Biochemist: The target is a bacteriophage Mu GpT domain-containing protein from a marine sediment metagenome.

Target sequence: MAYTQFTRAQVRTLAYERLDNNTKLWRTDEVNRLINEALRTFNALTGYWKVRVGPIATVADQVFYPLPGTMTNPMVAQWNGKSLNFASLFSMDYSRRAWQSETTTSGGEVPDEPKIWIPVGLTQFAIWPADAVAANSLLFDGVATTPVMSDDGDFIDIGSDELQSILDYVQHLAAFKEGGQEHENTGLLFKNFLKAAAERNGLLLANNAFRAWMGLDKRERQVPQRKREGVGAR

Starting nanobody: QVQLQESGGGLVQPGGSLRLSCIASGRSFNRYSMGWFRQVPGKERTFVSGIDWYFGDTYYVNSVKGRFTISRDRAKNTVYLQMNSLKPEDTAVYYCAAYEPFSTYEYWGQGTQVTVSS

A model of the two together, with the target as the first chain:
């Protein structure tokens, strides 16, 4: 076995161990929902479930193609193994008004291979110029919708390190049922989860609100300025 | 290392059926896309069918729609191509390919010969 996966049942068992195995306070359906919520939040913060879609066959002169609705954020596209450049629909319409009628055989300044891909809403994409030949290969990389664990035999596709961070957040969420005090008492678990997310998404580290939540604006720990009224050093 | 091994090719009469298999090894393919390509001597490989491992969505060229079915078995890390109503123009070497997300590297099998003749 080259890769170890965790079933929903295995993850729930680990979650209950953190909850003192109290199946009276937290029913199994509830813990299952918390697991799925933690996965959803982790994916929202990190785009962890990055997948490849395709090959999708091109159709002669076709401009628009359906994108699976389960891909929430397409990021990279390739045509026959060659990377395509991203453009927005607005940018294409503004800069090249006839682009939807142009194909790889149009000639002139129109390229003889597709060069640009354009997401169109959440369910479609376009290529430019349209492929006049057909049966060429389109591939997309992006973030998928978060897996939903529906059955106890369903596998989570995460690493062991990420699993611990997921379980920290499940425990934090579960503490809400015990009341606001217990939810606050598990704040370190939430910070552990956010730290794991930041390790996978460097843009979180640049976000001012996220940095404040994590205490990452702690540069004053180094050398204090002349004075800080009413506040002890950390 | 990722390795792909095809099987199931052979000689079949027109209208017959074959089932190709592609066993993938070396890592989990949960996030890959995979596909079948075919090559007639003297011509470039052409796309036949594709599948998203994660979503299970399938793709076909028009010439094989309704006749070929691609599927996967997650437990066996295996992709299948069920080829029904075979025609002489389907004669080719069939290759399995696997595509890692965010990579330009392509993994290919050794190919399996499919011959459709009387």
């Amino acid at each position: 076995m080259a890769y170890t996966q965790f079933t929903r049942a295995q993850v729930r068992t680990l979650a209950y161990e953190r909850l003192d195995n109290n199946t009276k306070l937290w029913r199994t359906d509830e813990v299952n929902r918390l697991i799925n919520e933690a996965l959803r939040t982790f994916n929202a913060l990190t785009g962890y479930w990055k997948v490849r879609v395709g090959p999708i066959a091109t159709v002669a002169d076709q401009v628009f193609y359906p994108l699976p609705g389960t891909m929430t954020n397409p990021m990279v596209a390739q045509w026959n193994g060659k990377s395509l450049n991203f453009a927005s629909l607005f940018s294409m319409d503004y800069s090249r008004r006839a682009w939807q009628s142009e194909t790889t055989t149009s000639g002139g300044e129109v390229p003889d291979e597709p060069k640009i891909w354009i997401p169109v809403g959440l369910t479609q994409f376009a290529i430019w110029p349209a492929d006049a030949v057909a049966a060429n290969s389109l591939l997309f990389d992006g973030v998928a919708t978060t897996p939903v664990m529906s059955d106890d035999g369903d596998f989570i596709d995460i690493g062991s390190d990420e699993l611990q961070s997921i379980l920290d957040y499940v425990q934090h969420l579960a503490a809400f049922k015990e009341g606001g005090q217990e939810h606050e008492n598990t704040g370190l678990l939430f910070k552990n989860f956010l730290k794991a997310a930041a390790e996978r998404n460097g843009l979180l580290l640049a976000n001012n609100a996220f940095r404040a939540w994590m205490g990452l604006d702690k540069r004053e720990r180094q050398v204090p300025q002349r004075k800080r009224e009413g506040v002890g050093a950390r | 290392q990722v390795q792909l091994q095809e099987s199931g090719g052979g000689l079949v009469q027109p209208g017959g059926s074959l089932r190709l298999s592609c066993i993938a090894s070396g890592r989990s393919f949960n996030r890959y896309s995979m596909g079948w390509f075919r090559q007639v001597p003297g011509k470039e490989r052409t796309f036949v069918s594709g599948i998203d491992w994660y979503f299970g969505d399938t793709y076909y060229v028009n010439s094989v729609k309704g006749r070929f079915t691609i599927s996967r078995d997650r437990a066996k890390n295996t992709v299948y191509l069920q080829m029904n109503s075979l025609k002489p123009e389907d004669t080719a070497v069939y290759y399995c390919a696997a595509y890692e997300p965010f990579s330009t590297y392509e993994y290919w099998g050794q190919g399996t010969q499919v011959t459709v003749s009387s």

Structural biologist: Every structure and every effect on binding here comes from a computer model's assessment of the interface, not from measurement.

Biochemist: Numbering each chain sequentially, the first round is Y32L+Y54V. What happens?

Structural biologist: In CDR1, Tyr32 only grazes target Arg52. In CDR2, Tyr54 rests against the target's Trp49, Val51, Ala144 and Pro147 and hydrogen-bonds to its Thr145 backbone. The pair scores about level with the start, which remains the working design. The pose shifts, Leu32 makes no lasting contact, and Val54 keeps only Pro147. Binder Phe55 also reaches that proline, perhaps compensating.

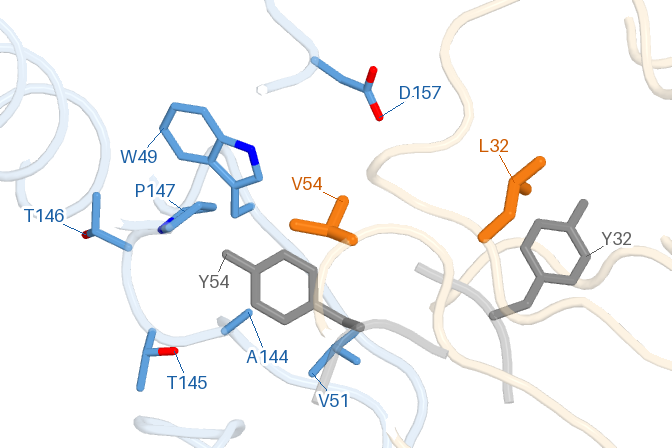
Y54V and Y32L near target Trp49, Val51 and Pro147, with old side chains gray, new ones orange and target residues blue. Throughout, dashed lines are the polar contacts of just the one model drawn; the discussion ignores those that don't recur across predictions.

Biochemist: What about S33D+Y54N?

Structural biologist: Binder Ser33 touches target Arg52, and Tyr54 covers that hydrophobic patch. The variant is predicted to bind far worse, and no reliable pose emerges. Burying a carboxylate or putting a small polar group on the patch could each be costly, but their effects can't be separated.

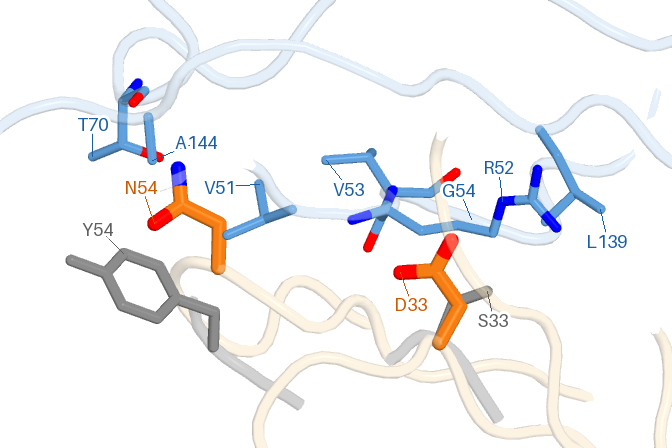
S33D+Y54N laid onto the earlier pose, near target Val51, Arg52 and Ala144.

Biochemist: And G56D alone?

Structural biologist: Gly56, in CDR2, has no persistent contact with the target. The swap is expected to hurt badly, leaving the nanobody's placement uncertain. Contacts don't explain this, though the loop may need a backbone shape that glycine adopts more easily.

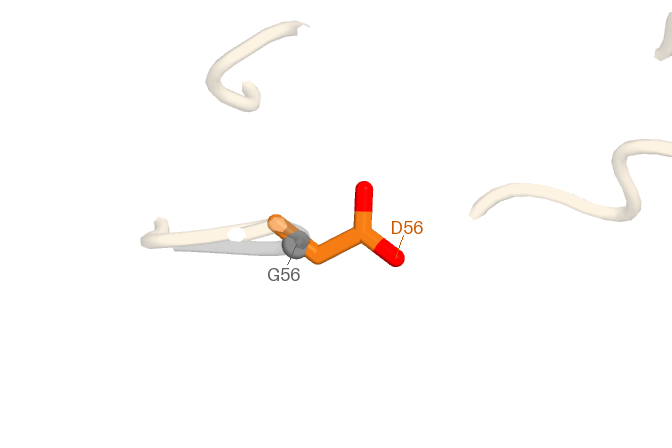
G56D laid onto the earlier pose, with no target residue close enough to draw.

Biochemist: How does S33I+F102P fare?

Structural biologist: Binder Ser33 sits by target Arg52. Phe102, in CDR3, nestles among the target's Lys50, Met75, Val76 and Asp141, and its backbone hydrogen-bonds to that aspartate. This is a far poorer predicted binder, without a trustworthy pose. Proline lacks both the aromatic ring and a backbone NH, a plausible cause, although isoleucine might also crowd Arg52.

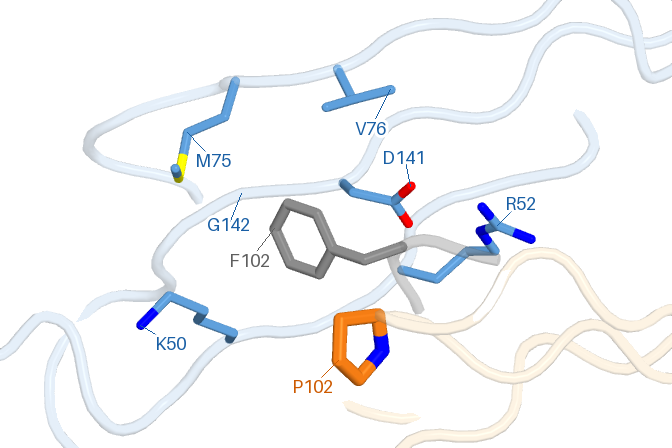
F102P laid onto the earlier pose, among target Lys50, Met75, Val76 and Asp141.

Biochemist: What does T104A do?

Structural biologist: Thr104, in CDR3, just brushes the target's Gln78 and Gly81. Predicted binding is essentially unchanged, so the swap isn't kept. Ala104 has no stable contact, and binder Ser103 loses its backbone hydrogen bond to Gln78, suggesting that this edge contributes little.

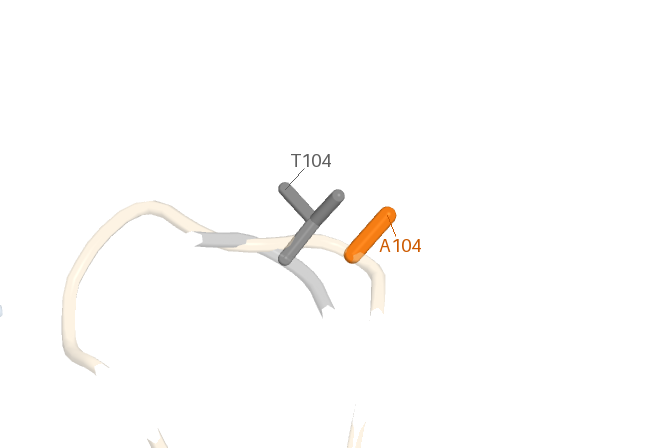
T104A with the old binder laid onto the new pose and no target residue near enough to draw.

Biochemist: Next is Y59W+S103E.

Structural biologist: Tyr59, in CDR2, lies along the target's Gly54, Pro55 and Ile56, while the backbone of Ser103, in CDR3, hydrogen-bonds to target Arg52 and Gln78. The pair is predicted to bind better and becomes the working design. In a shifted pose, Trp59 covers target Val53 and Gly54, Glu103 keeps the backbone bond to Arg52, and binder Asn30 reaches target Tyr3. The broader ring may suit the flat surface a glycine offers, and glutamate may complement the arginine, though no salt bridge appears. Neither swap can take the credit alone.

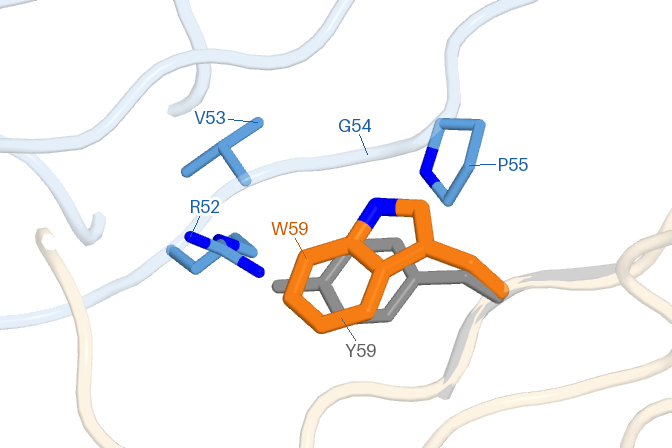
Y59W beside target Val53, Gly54 and Pro55, with the old binder laid onto the new pose.

Biochemist: From there, what about R31K+Y105F?

Structural biologist: Arg31, in CDR1, leans on target Tyr48 and hydrogen-bonds to it, while Tyr105, in CDR3, skims target Arg52. The variant scores far below the working design and can't be placed reliably. Lysine keeps the charge but may miss arginine's hydrogen-bonding geometry, or the lost tyrosine hydroxyl may matter.

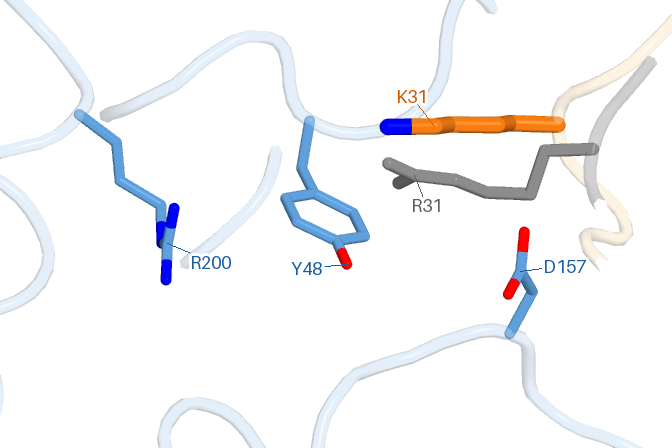
R31K with target Tyr48, Asp157 and Arg200.

Biochemist: And next door, N30D?

Structural biologist: Binder Asn30 rests on target Tyr3. The swap is predicted to destabilize the complex severely, with no dependable pose to inspect. The two side chains are almost the same size, so the added charge or lost amide donor is the likely cause.

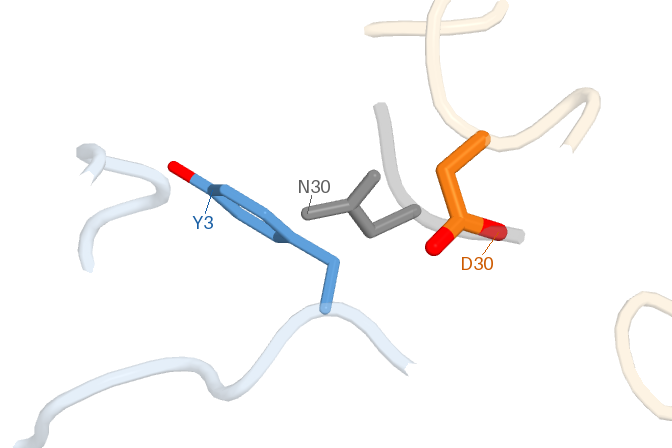
N30D beside target Tyr3.

Biochemist: What comes of W53H?

Structural biologist: Trp53, in CDR2, presses against target Asp157 and hydrogen-bonds to it. The swap is expected to help and is carried forward. His53 keeps the hydrogen bond, while binder Tyr54 gains contact with target Ile156 and a bond to the Asp157 backbone. The smaller ring may preserve the polar interaction while letting its neighbor settle in.

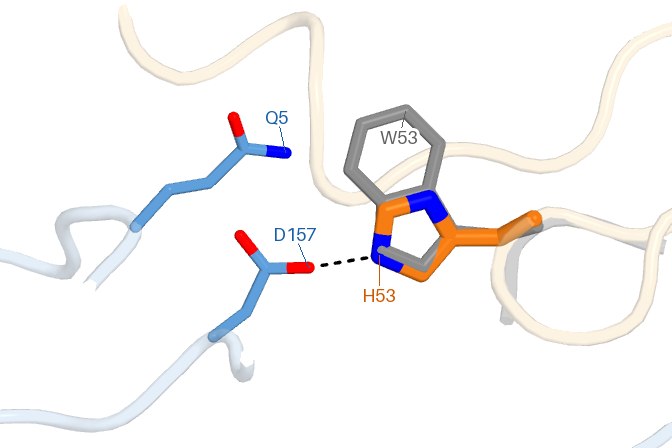
W53H with target Gln5 and Asp157.

Biochemist: How about Y54I?

Structural biologist: Binder Tyr54 now touches the target's Trp49, Pro147, Phe155, Ile156 and Asp157, with hydrogen bonds to Trp49 and the Asp157 backbone. The variant scores about the same, so the working design stands. Ile54 keeps only Trp49 and Pro147, and binder His53 loses its bond to Asp157. Hydrophobic contact seems to serve about as well as the larger polar network.

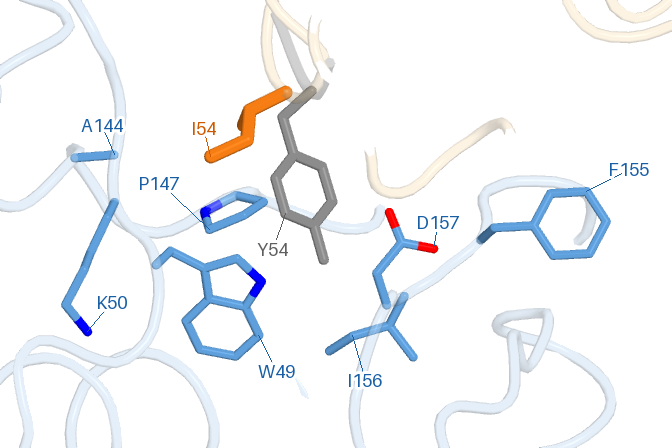
Y54I near target Trp49, Pro147 and Asp157.

Biochemist: And Y54L+E100Q?

Structural biologist: Binder Tyr54 has those same contacts, and Glu100, in CDR3, hardly reaches target Arg52. Together the swaps give a better predicted binder, the new working design. Leu54 sits on target Trp49, Gln100 still only grazes Arg52, and binder Asp52 gains target Val51, while binder His53 loses its hydrogen bond. Leucine may fit the patch well, or removing a poorly paired charge may help; this round can't distinguish them.

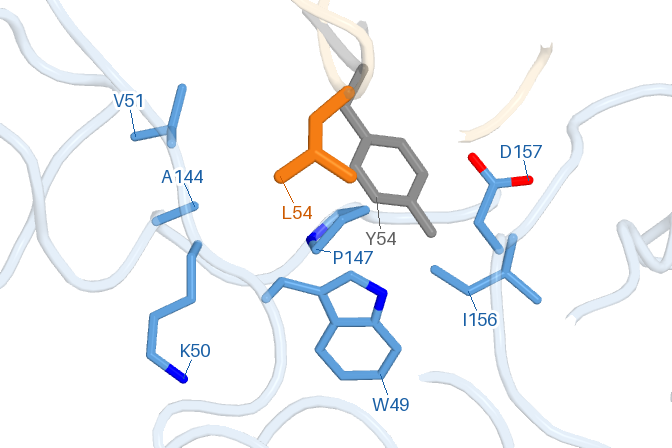
Y54L near target Trp49, Val51 and Pro147.

Biochemist: What happens with F102D?

Structural biologist: Binder Phe102 fills the site formed by the target's Lys50, Met75, Val76, Asp141 and Gly142. Aspartate is predicted to bind far worse and yields no convincing pose. It probably both strips away hydrophobic packing and brings a like charge toward Asp141.

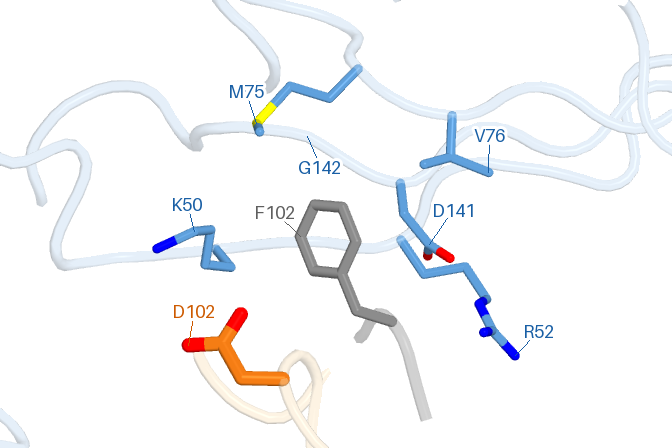
F102D laid onto the earlier pose, among target Met75, Val76, Asp141 and Gly142.

Biochemist: What about L54R?

Structural biologist: Binder Leu54 contacts target Trp49. Arginine scores below it and is dropped. Arg54 touches the target's Trp49 and Pro147, hydrogen-bonds to its Lys50 backbone and forms a salt bridge with its Asp157, while binder Asp52 loses target Val51. The added contacts don't explain the decline; perhaps they fail to repay the cost of pulling a charge out of water.

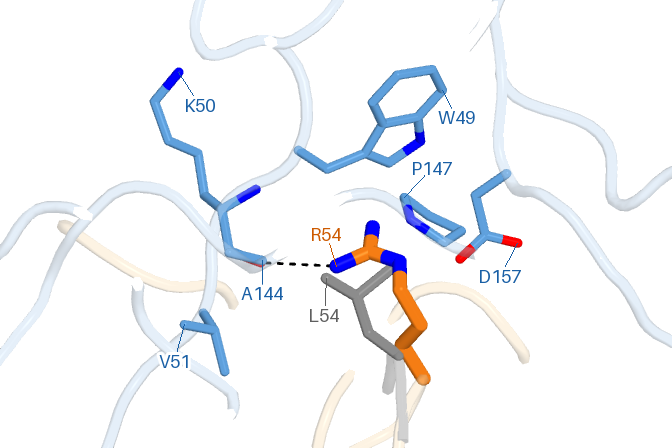
L54R with target Trp49, Lys50, Pro147 and Asp157.

Biochemist: And L54E+D57N?

Structural biologist: Binder Leu54 lies on target Trp49, and Asp57, also in CDR2, hydrogen-bonds to target Thr70. The pair is expected to hurt greatly, and the pose becomes uncertain. Glutamate may be unwelcome on a hydrophobic patch near target Asp157, but the asparagine could share the blame.

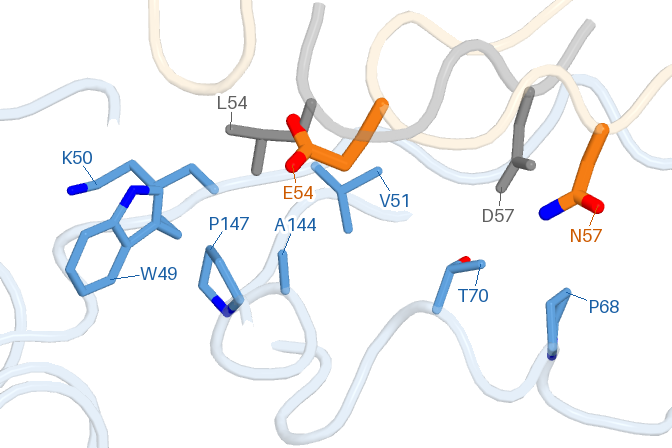
L54E+D57N near target Trp49, Thr70 and Pro147.

Biochemist: What does D57P do?

Structural biologist: It replaces the binder aspartate that bonds to target Thr70, and is predicted to destabilize the complex strongly. Pro57 touches Thr70 without the hydrogen bond, and binder Phe55 loses its hold on target Thr70 and Ala144. Proline may distort the loop as well as removing a polar anchor.

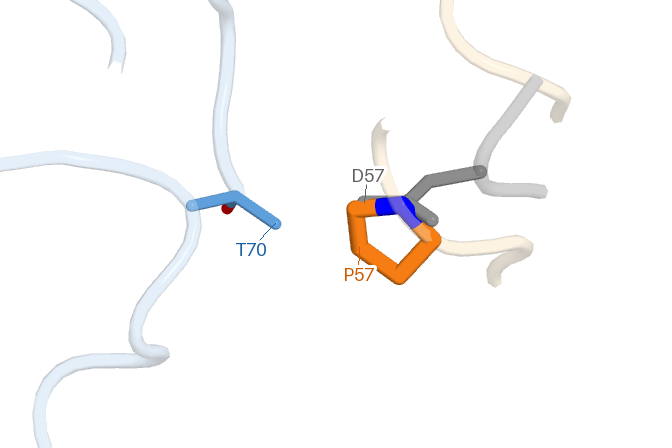
D57P beside target Thr70.

Biochemist: Which design comes out best overall?

Structural biologist: The one carrying W53H+Y54L+Y59W+E100Q+S103E. It is predicted to bind far better than the start, with moderate confidence in the modelled interface.

Its sequence: QVQLQESGGGLVQPGGSLRLSCIASGRSFNRYSMGWFRQVPGKERTFVSGIDHLFGDTWYVNSVKGRFTISRDRAKNTVYLQMNSLKPEDTAVYYCAAYQPFETYEYWGQGTQVTVSS

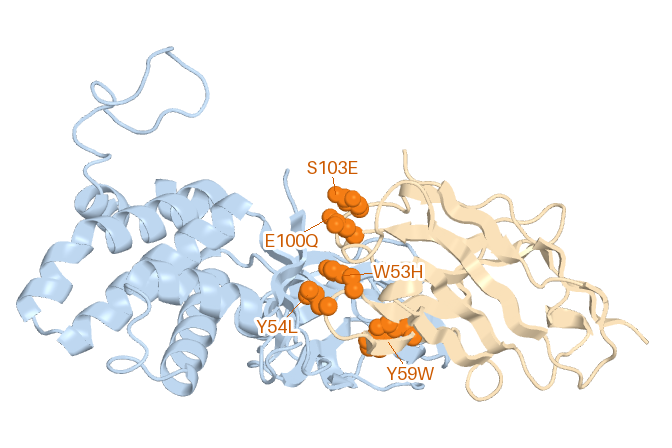
The final complex, with the target pale blue, the binder pale orange and side chains that differ from the start as orange spheres.

Biochemist: So what does this target want from a binder?

Structural biologist: The predictions favor hydrophobic packing supported by a few hydrogen bonds. In CDR3, that means an aromatic Phe102 against target Met75 and Val76, with its backbone bonded to target Asp141, while binder Tyr99, Pro101 and the Glu103 backbone engage target Arg52.

In CDR2, they favor an uncharged, hydrophobic residue at 54 on target Trp49, Phe55 on target Thr70 and Ala144, and Asp57 hydrogen-bonded to that threonine. Histidine is preferred to tryptophan at 53. A broad Trp59 along the target's Val53 to Pro55 also features, although it, Glu103, Leu54 and Gln100 improve the prediction only as tested in pairs.

They disfavor aspartate at binder positions 30, 56 and 102, proline at 57, and charge at 54, even when it makes a salt bridge. Paired swaps also suggest caution at binder Arg31, Ser33 and Tyr105.